Mutating a minibinder against a Streptomyces DUF5753 protein

Our target is a DUF5753 domain-containing protein from an unclassified Streptomyces. The site combines two strands that offer backbone hydrogen bonds with surrounding hydrophobic patches and charged side chains.

Here is the target: MWSRVLALPPGSFRQYAHAILRKGDPRASDAEIAKNVQLRMARQELLTGMAPPVLRVVLCESVLRRLVAPPDIMRAQFEALLAHGARPTTSIRVLPLDADAHLLLEGSASFLTAPDHVTVVCVEAYRTAGIIDDPEHVRAAELAFDEITGEALTRRDSAQLIRDQMERMT

And here is our starting binder, 65 residues long: MPPAILIDPDGPQIISVTLPPKDGSPLSRAEALMALADYVSGFLSGGDPLPEALRDYIERKEKKK

Folding the sequences together gives this model.
């Protein structure tokens, strides 16, 4: 049973969801956090029985250089990233520090495409999120993403950069 | 052991996730989008704003139809 195609094993994903939800609501009871973790886990189970999601990721190199957890935990996270990037349905590429980022994607963006082939773009910036669904604007965002991907390292070179960073965690 | 955070949730990243069509798929568009948003959030994003903004968007579009 594969209910997760994420960078982490199922137990690690639960731990991540707990940490994220606690950070977002520091005063919530343990029971409230656990309930919301279960809701996220249940939504992931909806993907069971579907064809695996096709995932394309471009990470800025700066994301890999920030140590947000102890070294042994960071090493395990990088190992999970490498394992996901080796899957045929997953492409993980790194945008090097010296690349020119496009203004449309100065924050995080997620392109979500449902089985009906229609895409919405979720744009996140400091403490805000917006949804782009206008086809002309979505197409423009897709073109910008393609340009940024062209400036990123190849999948092979990106994997090597991740391995190099992981070795510094010893 | 504290919970691990893989990637800086505020760091720049761009993610595209596509759920391929499947014959007899049981998922509505809303269910698919929410599951994909959680999939992305659990992978590289730590922000609650993405799932909340998407839910609000879906509710607006579903009520208009």
């Amino acid at each position: 049973m594969w209910s997760r195609v994420l960078a982490l094993p199922p137990g690690s994903f639960r731990q991540y969801a707990h940490a994220i939800l606690r950070k977002g609501d520091p005063r919530a009871s343990d029971a409230e956090i656990a309930k919301n973790v279960q809701l996220r886990m249940a939504r992931q189970e909806l993907l069971t029985g579907m064809a695996p999601p096709v995932l394309r990721v471009v990470l800025c190199e700066s994301v890999l250089r920030r140590l947000v957890a102890p070294p042994d935990i960071m090493r395990a996270q990088f190992e999970a990233l490498l394992a996901h990037g080796a899957r045929p349905t997953t492409s993980i590429r790194v945008l090097p520090l010296d690349a020119d980022a496009h203004l449309l994607l100065e924050g995080s963006a997620s392109f979500l495409t449902a089985p009906d082939h229609v895409t919405v773009v979720c744009v996140e910036a400091y403490r805000t999120a917006g949804i782009i669904d206008d086809p002309e604007h979505v197409r423009a965002a897709e073109l910008a993403f393609d340009e940024i991907t062209g400036e990123a390292l190849t999948r092979r070179d990106s994997a090597q950069l991740i391995r190099d960073q992981m070795e510094r965690m010893t | 052991m504290p919970p691990a955070i893989l990637i800086d949730p505020d760091g720049p990243q761009i993610i595209s996730v596509t759920l391929p069509p499947k014959d007899g798929s049981p998922l509505s568009r809303a269910e698919a989008l929410m599951a994909l948003a959680d999939y992305v959030s659990g992978f590289l994003s730590g922000g609650d704003p993405l799932p909340e903004a998407l839910r609000d968007y879906i509710e607006r579009k579903e009520k208009k139809k």

Binder residues 13 to 19 form a strand that pairs with both target strands, while two helices and an N-terminal loop cover the neighbouring surface. All the structures and effects we discuss are computed rather than measured, and real binding may differ. We compare each design with the best so far, which we call the working design.

We begin with Q13V/I14L, written from here on as Q13->V/I14->L. This variant is predicted to associate with the target more readily than the starting binder. Both positions keep their backbone pairing. The valine adds packing against target L59 and a backbone hydrogen bond to S108, while the leucine trades target F111 for A109 and stays against F145 and I148. A better hydrophobic fit along the strand may explain the gain, and we carry both mutations forward.

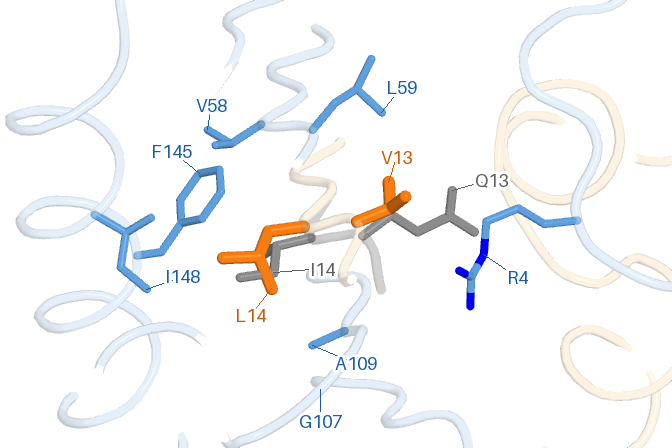
Q13->V/I14->L near target V58, L59, A109 and F145, with old side chains gray, new ones orange and target residues blue. Throughout, dashed lines are the polar contacts of just the one model drawn; a bond that most other predictions lack is treated as absent in the text.

With L36->Q/E52->P, the predicted strength of binding shrinks sharply. Binder residue 36 leaves target P53 for L112 and a hydrogen bond to the T113 backbone. Residue 52 has no lasting contact in either form. The new bond may not repay the loss of a hydrophobic side chain, and proline could disturb the second helix. We keep neither.

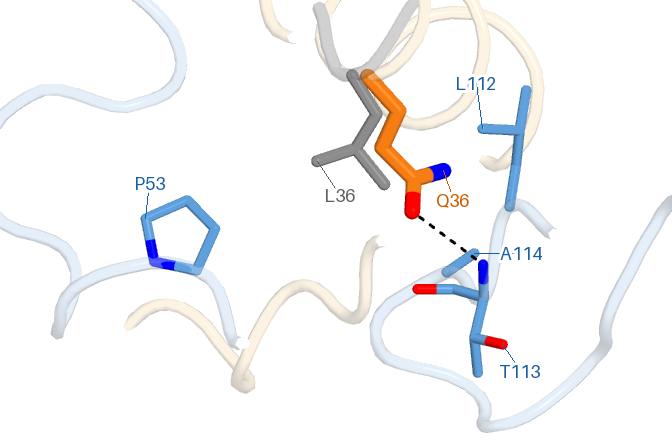
L36->Q beside target P53, L112 and T113.

As a variant of the working design, I7->F/D8->A/L44->M is modelled as about equally effective. The phenylalanine settles against target V63, but the alanine gives up a salt bridge to target R66, and the methionine finds no steady partner. Gain and loss may cancel, and the working design stays.

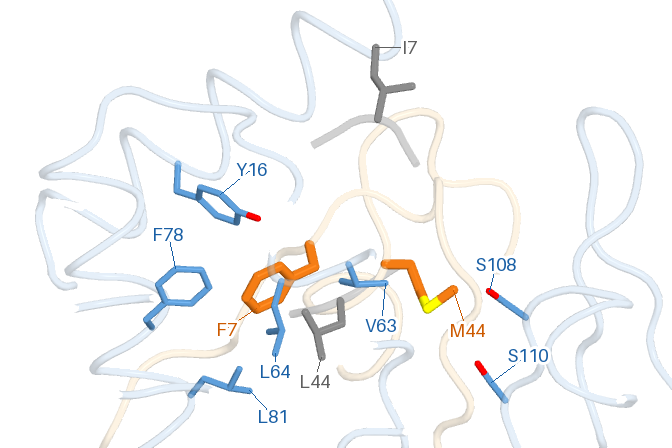
I7->F and L44->M near target Y16, V63 and L81, with the old binder laid onto the new pose.

Introduced into this binder, K22->Q/L44->F/E52->A is predicted to be roughly neutral. The glutamine moves a hydrogen bond from the backbone of target G49 to that of A51. The phenylalanine reaches target V57, L59 and L81, whereas leucine only grazed the target, but binder D8 loses its salt bridge. The extra packing brings no net benefit, so we move on without it.

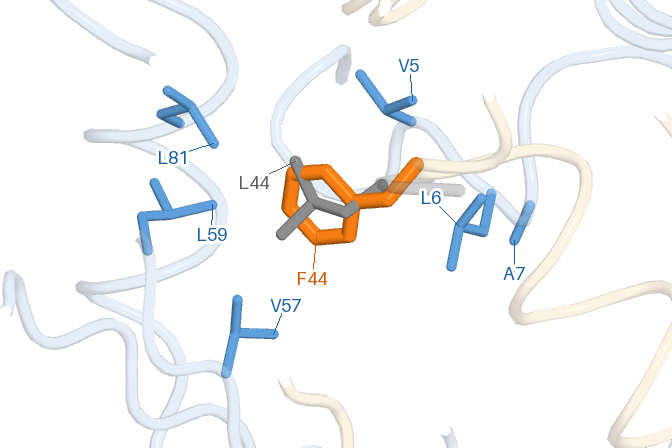
L44->F with target V57, L59 and L81.

Given D10->S/L27->I/K61->Q, we expect the variant to roughly equal the working design. Serine rests against target R66, and isoleucine covers target L46 and M50 just as leucine did. Glutamine gives up the salt bridge to target D133, which suggests that this pair is dispensable here. We adopt none of them.

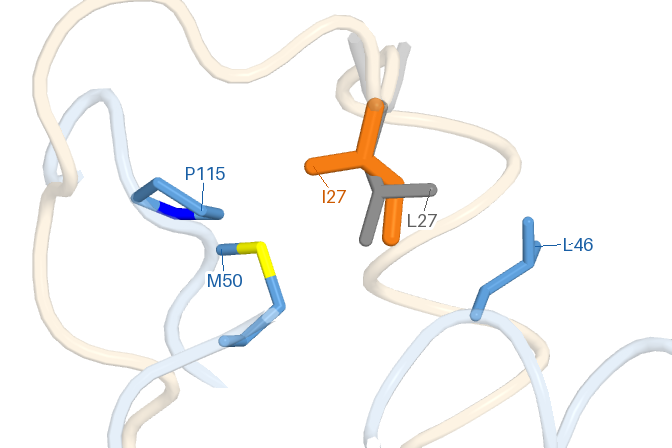
L27->I beside target L46, M50 and P115.

Carrying G11->H/L44->I/A53->V, the binder is predicted to bind much as before. Histidine adds hydrogen bonds to target S62 and R66, residue 53 moves from target A129 to G130 and I131, and residue 44 still only brushes the surface. The contacts don't tell us why the new bonds bring nothing, and the working design stands.

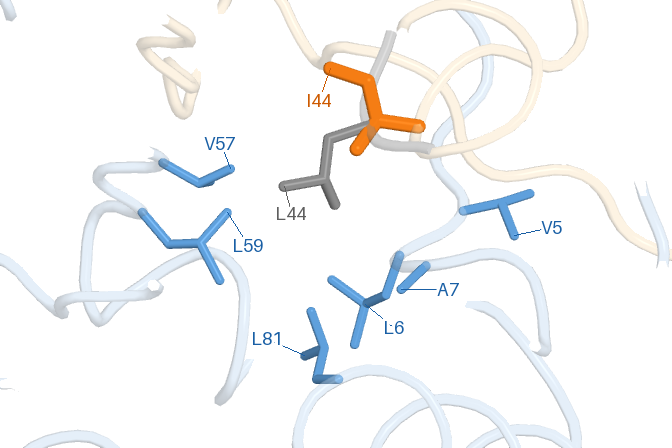
L44->I near target V5, L6, V57 and L59.

The P21->T/R29->N/G47->I variant is predicted to associate less readily than the working design. Threonine gains hydrogen bonds to target P115 and H117, and isoleucine hardly reaches target E124. Asparagine, however, cannot replace arginine's salt bridge to target D116, and binder A32 comes off target P115. A loosened first helix is a plausible cause, and we discard the set.

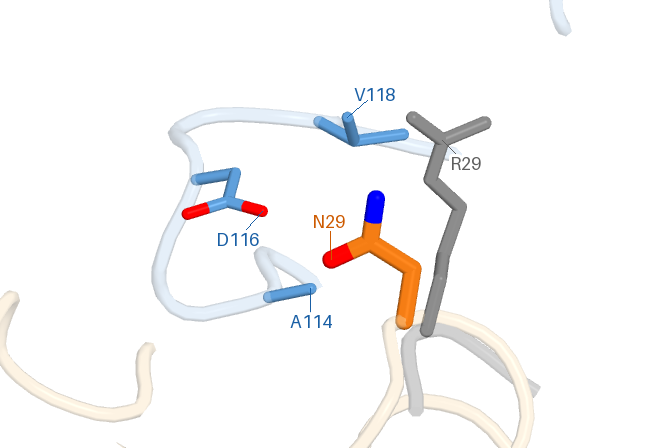
R29->N beside target A114, D116 and V118.

For L36->V/L50->F, the computed strength of binding drops a long way. The shorter valine leaves target P53 for L112. The phenylalanine keeps target C122 and adds S110 and L112, possibly crowding that surface. This large loss and the earlier one both replace binder L36, so we suspect that the leucine matters, though neither design changes it alone. We retain both leucines.

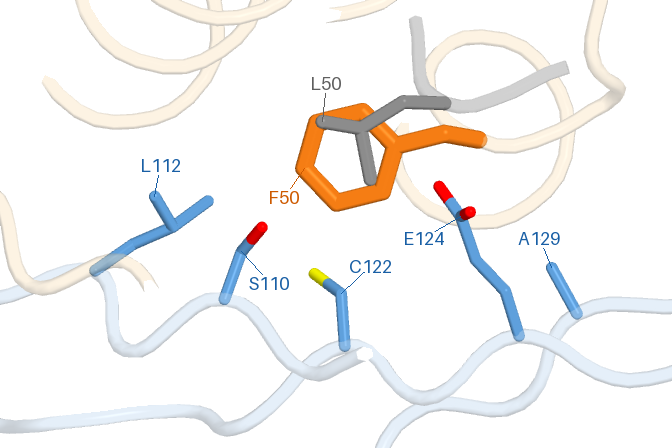
L50->F with target S110, L112 and C122.

The G11->A/A35->L/G42->L design is modelled as about as good a binder as the working design. Residue 11 remains in glancing contact. Leucine 35 adds target L46 but loses a backbone hydrogen bond to Q44, and leucine 42 finds target F13. Binder L19 and L27 each lose some packing, perhaps offsetting the additions, and nothing is carried forward.

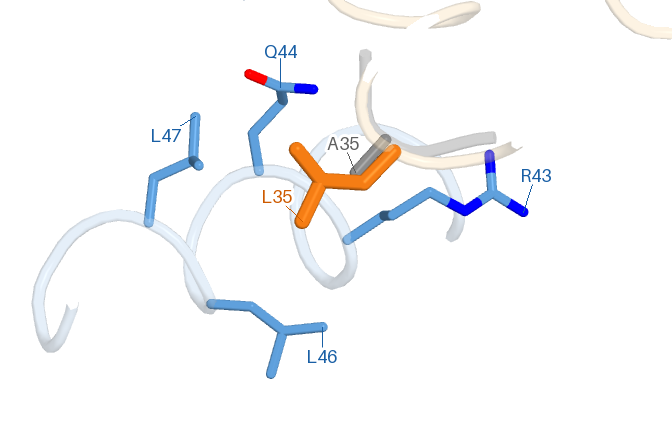
A35->L beside target R43, Q44, L46 and L47.

Introducing I5->L/L14->Q/S25->P makes little difference to predicted binding. Leucine 5 gains target V68 and M74, and residue 25 still skims target M50. Glutamine 14 loses target I148 but preserves the strand pairing and hydrogen bonds to the backbone of target G107 and A109. Satisfying its amide may be what makes a polar residue tolerable here. The working design is unchanged.

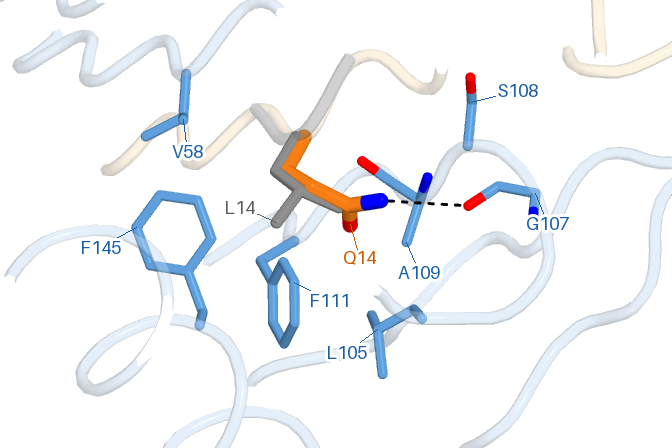
L14->Q among target V58, G107, A109 and F145.

Given S16->D/L44->R/P49->V, the variant is expected to surpass the working design. Aspartate keeps the backbone pairing with target R56 and adds a salt bridge to it. Arginine 44, where leucine made little contact, forms a salt bridge to target E124 and hydrogen bonds to S108 and, through its backbone, R40. Valine extends the packing from target T128 to A129.

The pose also shifts, bringing binder P2 and P3 onto the target helix bearing A80, H84 and R87. Complementary charges may be helping, although we cannot divide the credit. All three mutations enter the working design.

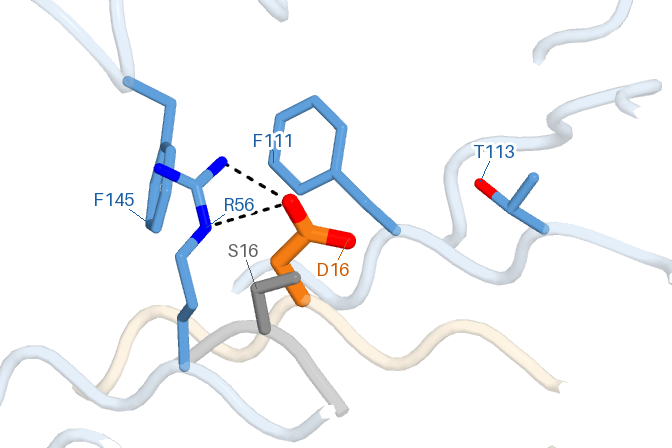
S16->D beside target R56, F111 and F145.

With S25->Y/A35->Y/S45->E, the binder is now predicted to bind less readily. Tyrosine 25 picks up target M50 and P115, and tyrosine 35 leans on target L47. But residue 45 loses its backbone hydrogen bond to target R40, and binder L19 loses target M50. The bulky rings may displace existing contacts, and we leave this set behind.

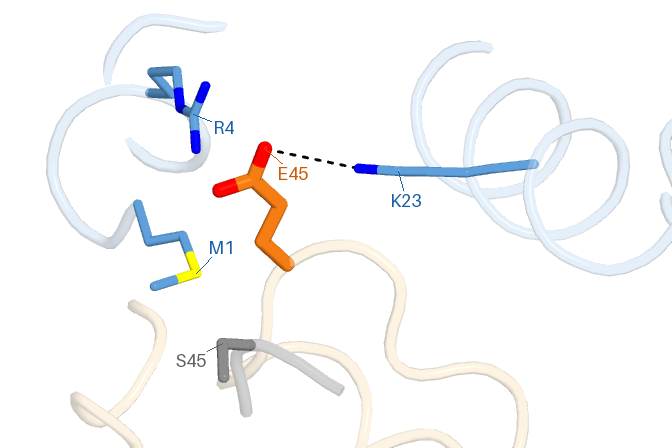
S45->E near target M1, R4 and K23, with the old binder laid onto the new pose.

As a variant of the working design, P2->L/D38->N is predicted to be a comparable binder. Leucine covers target A83, H84 and R87 as proline did. Asparagine replaces the salt bridge to target R43 with a hydrogen bond, which appears to be an adequate substitute. We stay with the working design.

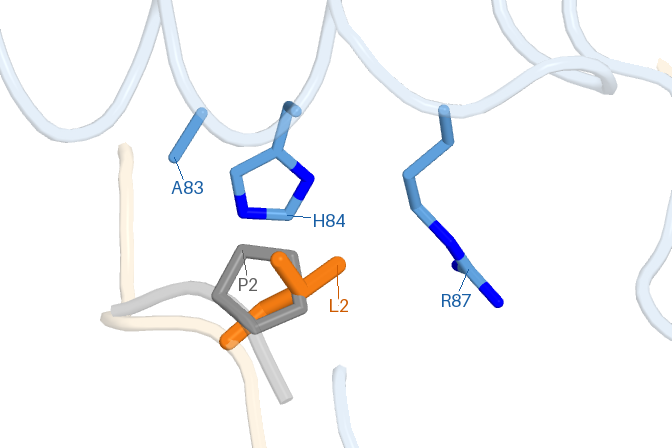
P2->L beside target A83, H84 and R87.

Put into this binder, A35->Y/D38->N/G42->L is a predicted setback. Tyrosine reaches target M50 and P53, while asparagine all but loses target R43. Leucine lies against target R43, Q44 and L47, but without glycine's backbone hydrogen bond to Q44. Added bulk may keep the first helix from seating closely, so these mutations go no further.

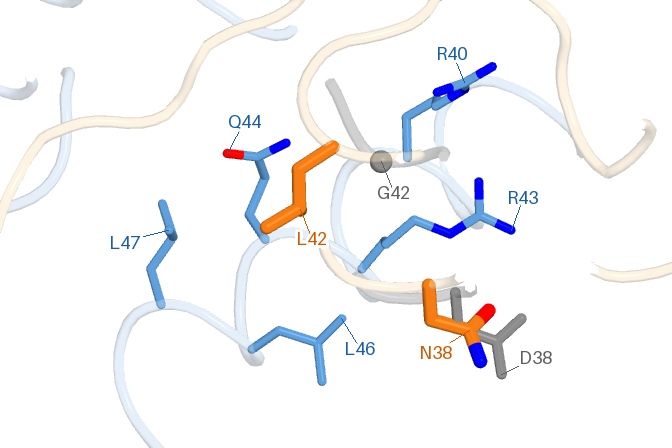
G42->L and D38->N with target R43, Q44 and L47.

Given A4->E/L6->I/G11->D, we expect the variant to fall short of the working design. Aspartate gains a salt bridge to target R66, but the pose shifts. Residue 4 leaves target F13, residue 6 leaves the patch of target F13, Y16, A17 and I20, and binder P2 and P3 lose packing too. Those losses probably outweigh the new charge pair, and we drop the set.

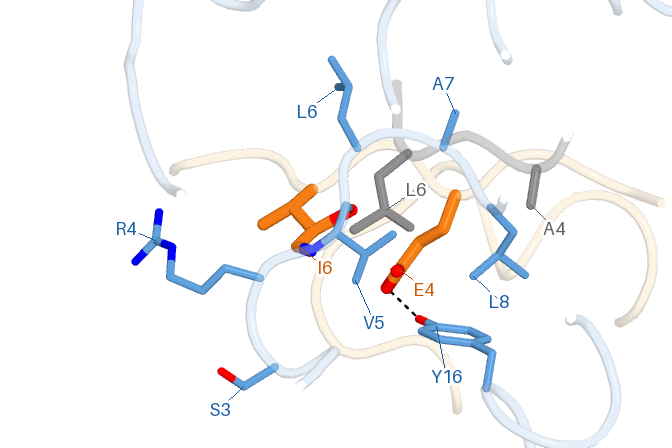
L6->I and A4->E near target R4, V5 and Y16, with the old binder laid onto the new pose.

Carrying just A35->Y/D38->N, the binder is predicted to engage the target less readily. Again tyrosine reaches target M50 and P53, and asparagine scarcely meets R43. So a loss occurs even with binder G42 intact. Since D38->N was tolerated alongside P2->L, tyrosine is the likelier cause. We keep neither.

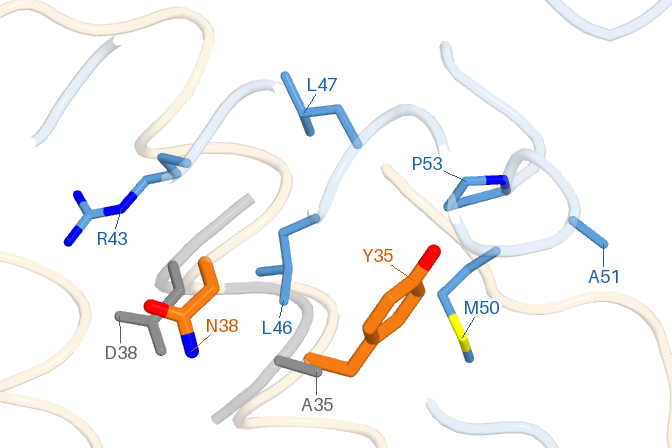
A35->Y/D38->N beside target R43, M50 and P53.

The G42->L/S45->E variant is modelled as associating less readily than the working design. In a shifted pose, leucine meets target F13 and glutamate pairs with target K23. The backbone hydrogen bonds these positions made to target Q44 and R40 disappear, along with some N-terminal packing. The small original residues seem to suit the working pose better, and they stay.

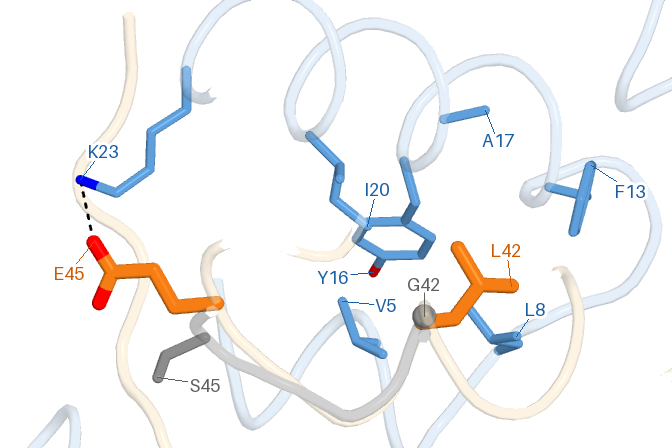
G42->L/S45->E near target F13, Y16 and K23, with the old binder laid onto the new pose.

For L6->I/G42->L, the predicted strength of binding falls. Isoleucine makes only faint contact, whereas leucine covered the patch around target F13 and Y16, so side-chain shape may matter there. Residue 42 again exchanges its hydrogen bond to target Q44 for packing. Either mutation could be responsible, and we take neither.

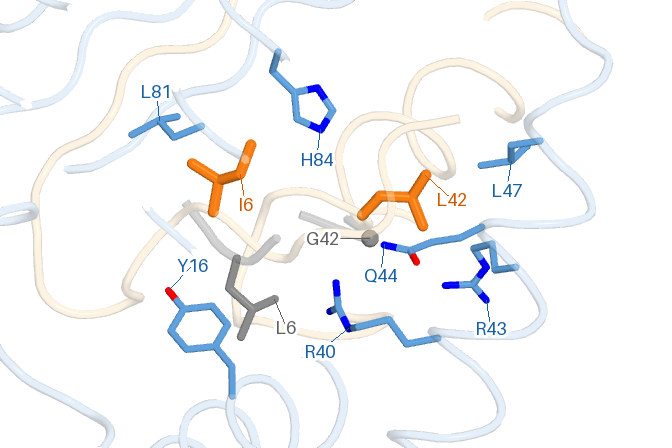
L6->I/G42->L with target Y16, R43, Q44 and L47.

The D16->G/D38->N variant is predicted to be about as effective as the working design, which we keep. Glycine loses the salt bridge to target R56 and the packing against F111 and F145, yet retains the backbone pairing. Asparagine hydrogen bonds to target R43. This suggests that the earlier gain depends less on aspartate 16 than on arginine 44, valine 49 or the accompanying shift.

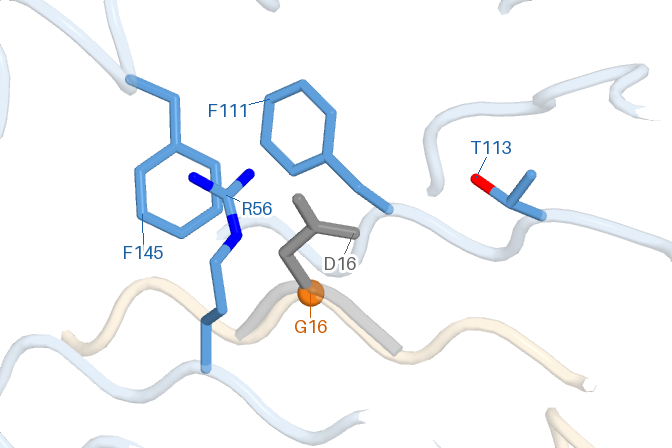
D16->G beside target R56, F111 and F145.

Our best design therefore carries Q13->V/I14->L/S16->D/L44->R/P49->V. It is predicted to bind far better than the start, with a confidently modelled interface.

Here is its sequence: MPPAILIDPDGPVLIDVTLPPKDGSPLSRAEALMALADYVSGFRSGGDVLPEALRDYIERKEKKK

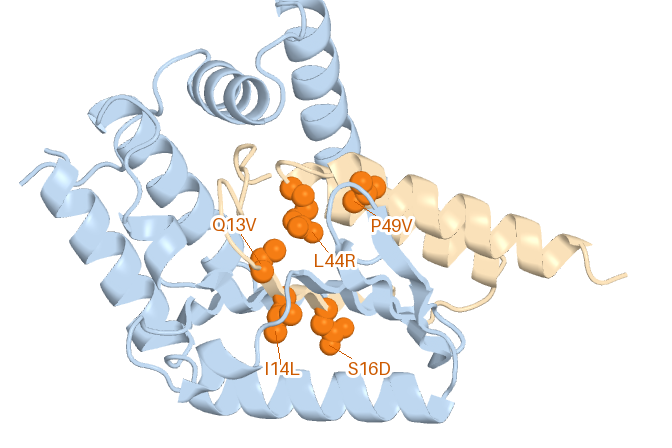
The whole final complex, with the target pale blue, the binder pale orange and side chains that differ from the start as orange spheres.

So what does this target want? The predictions favor a binder strand at positions 13 to 19, paired by its backbone with target V54 to V58 and A109 to T113. Hydrophobic side chains suit positions 13, 14, 17 and 19, although 14 can accept a glutamine and 16 can manage without a side chain. Around that strand, they favor binder leucines at 6 and 36, arginine 29 facing target D116, and arginine 44 facing target E124 in combination with valine 49. Position 38 can meet target R43 with either aspartate or asparagine.

In the final pose, the predictions favor small binder residues at 35, 42 and 45, even though leucines at 35 and 42 were tolerated before the shift. Because the mutations came in groups, these preferences remain inferences. They argue against replacing binder L36, crowding the first helix, or buying a new charge pair at the cost of the N-terminal loop's hydrophobic packing.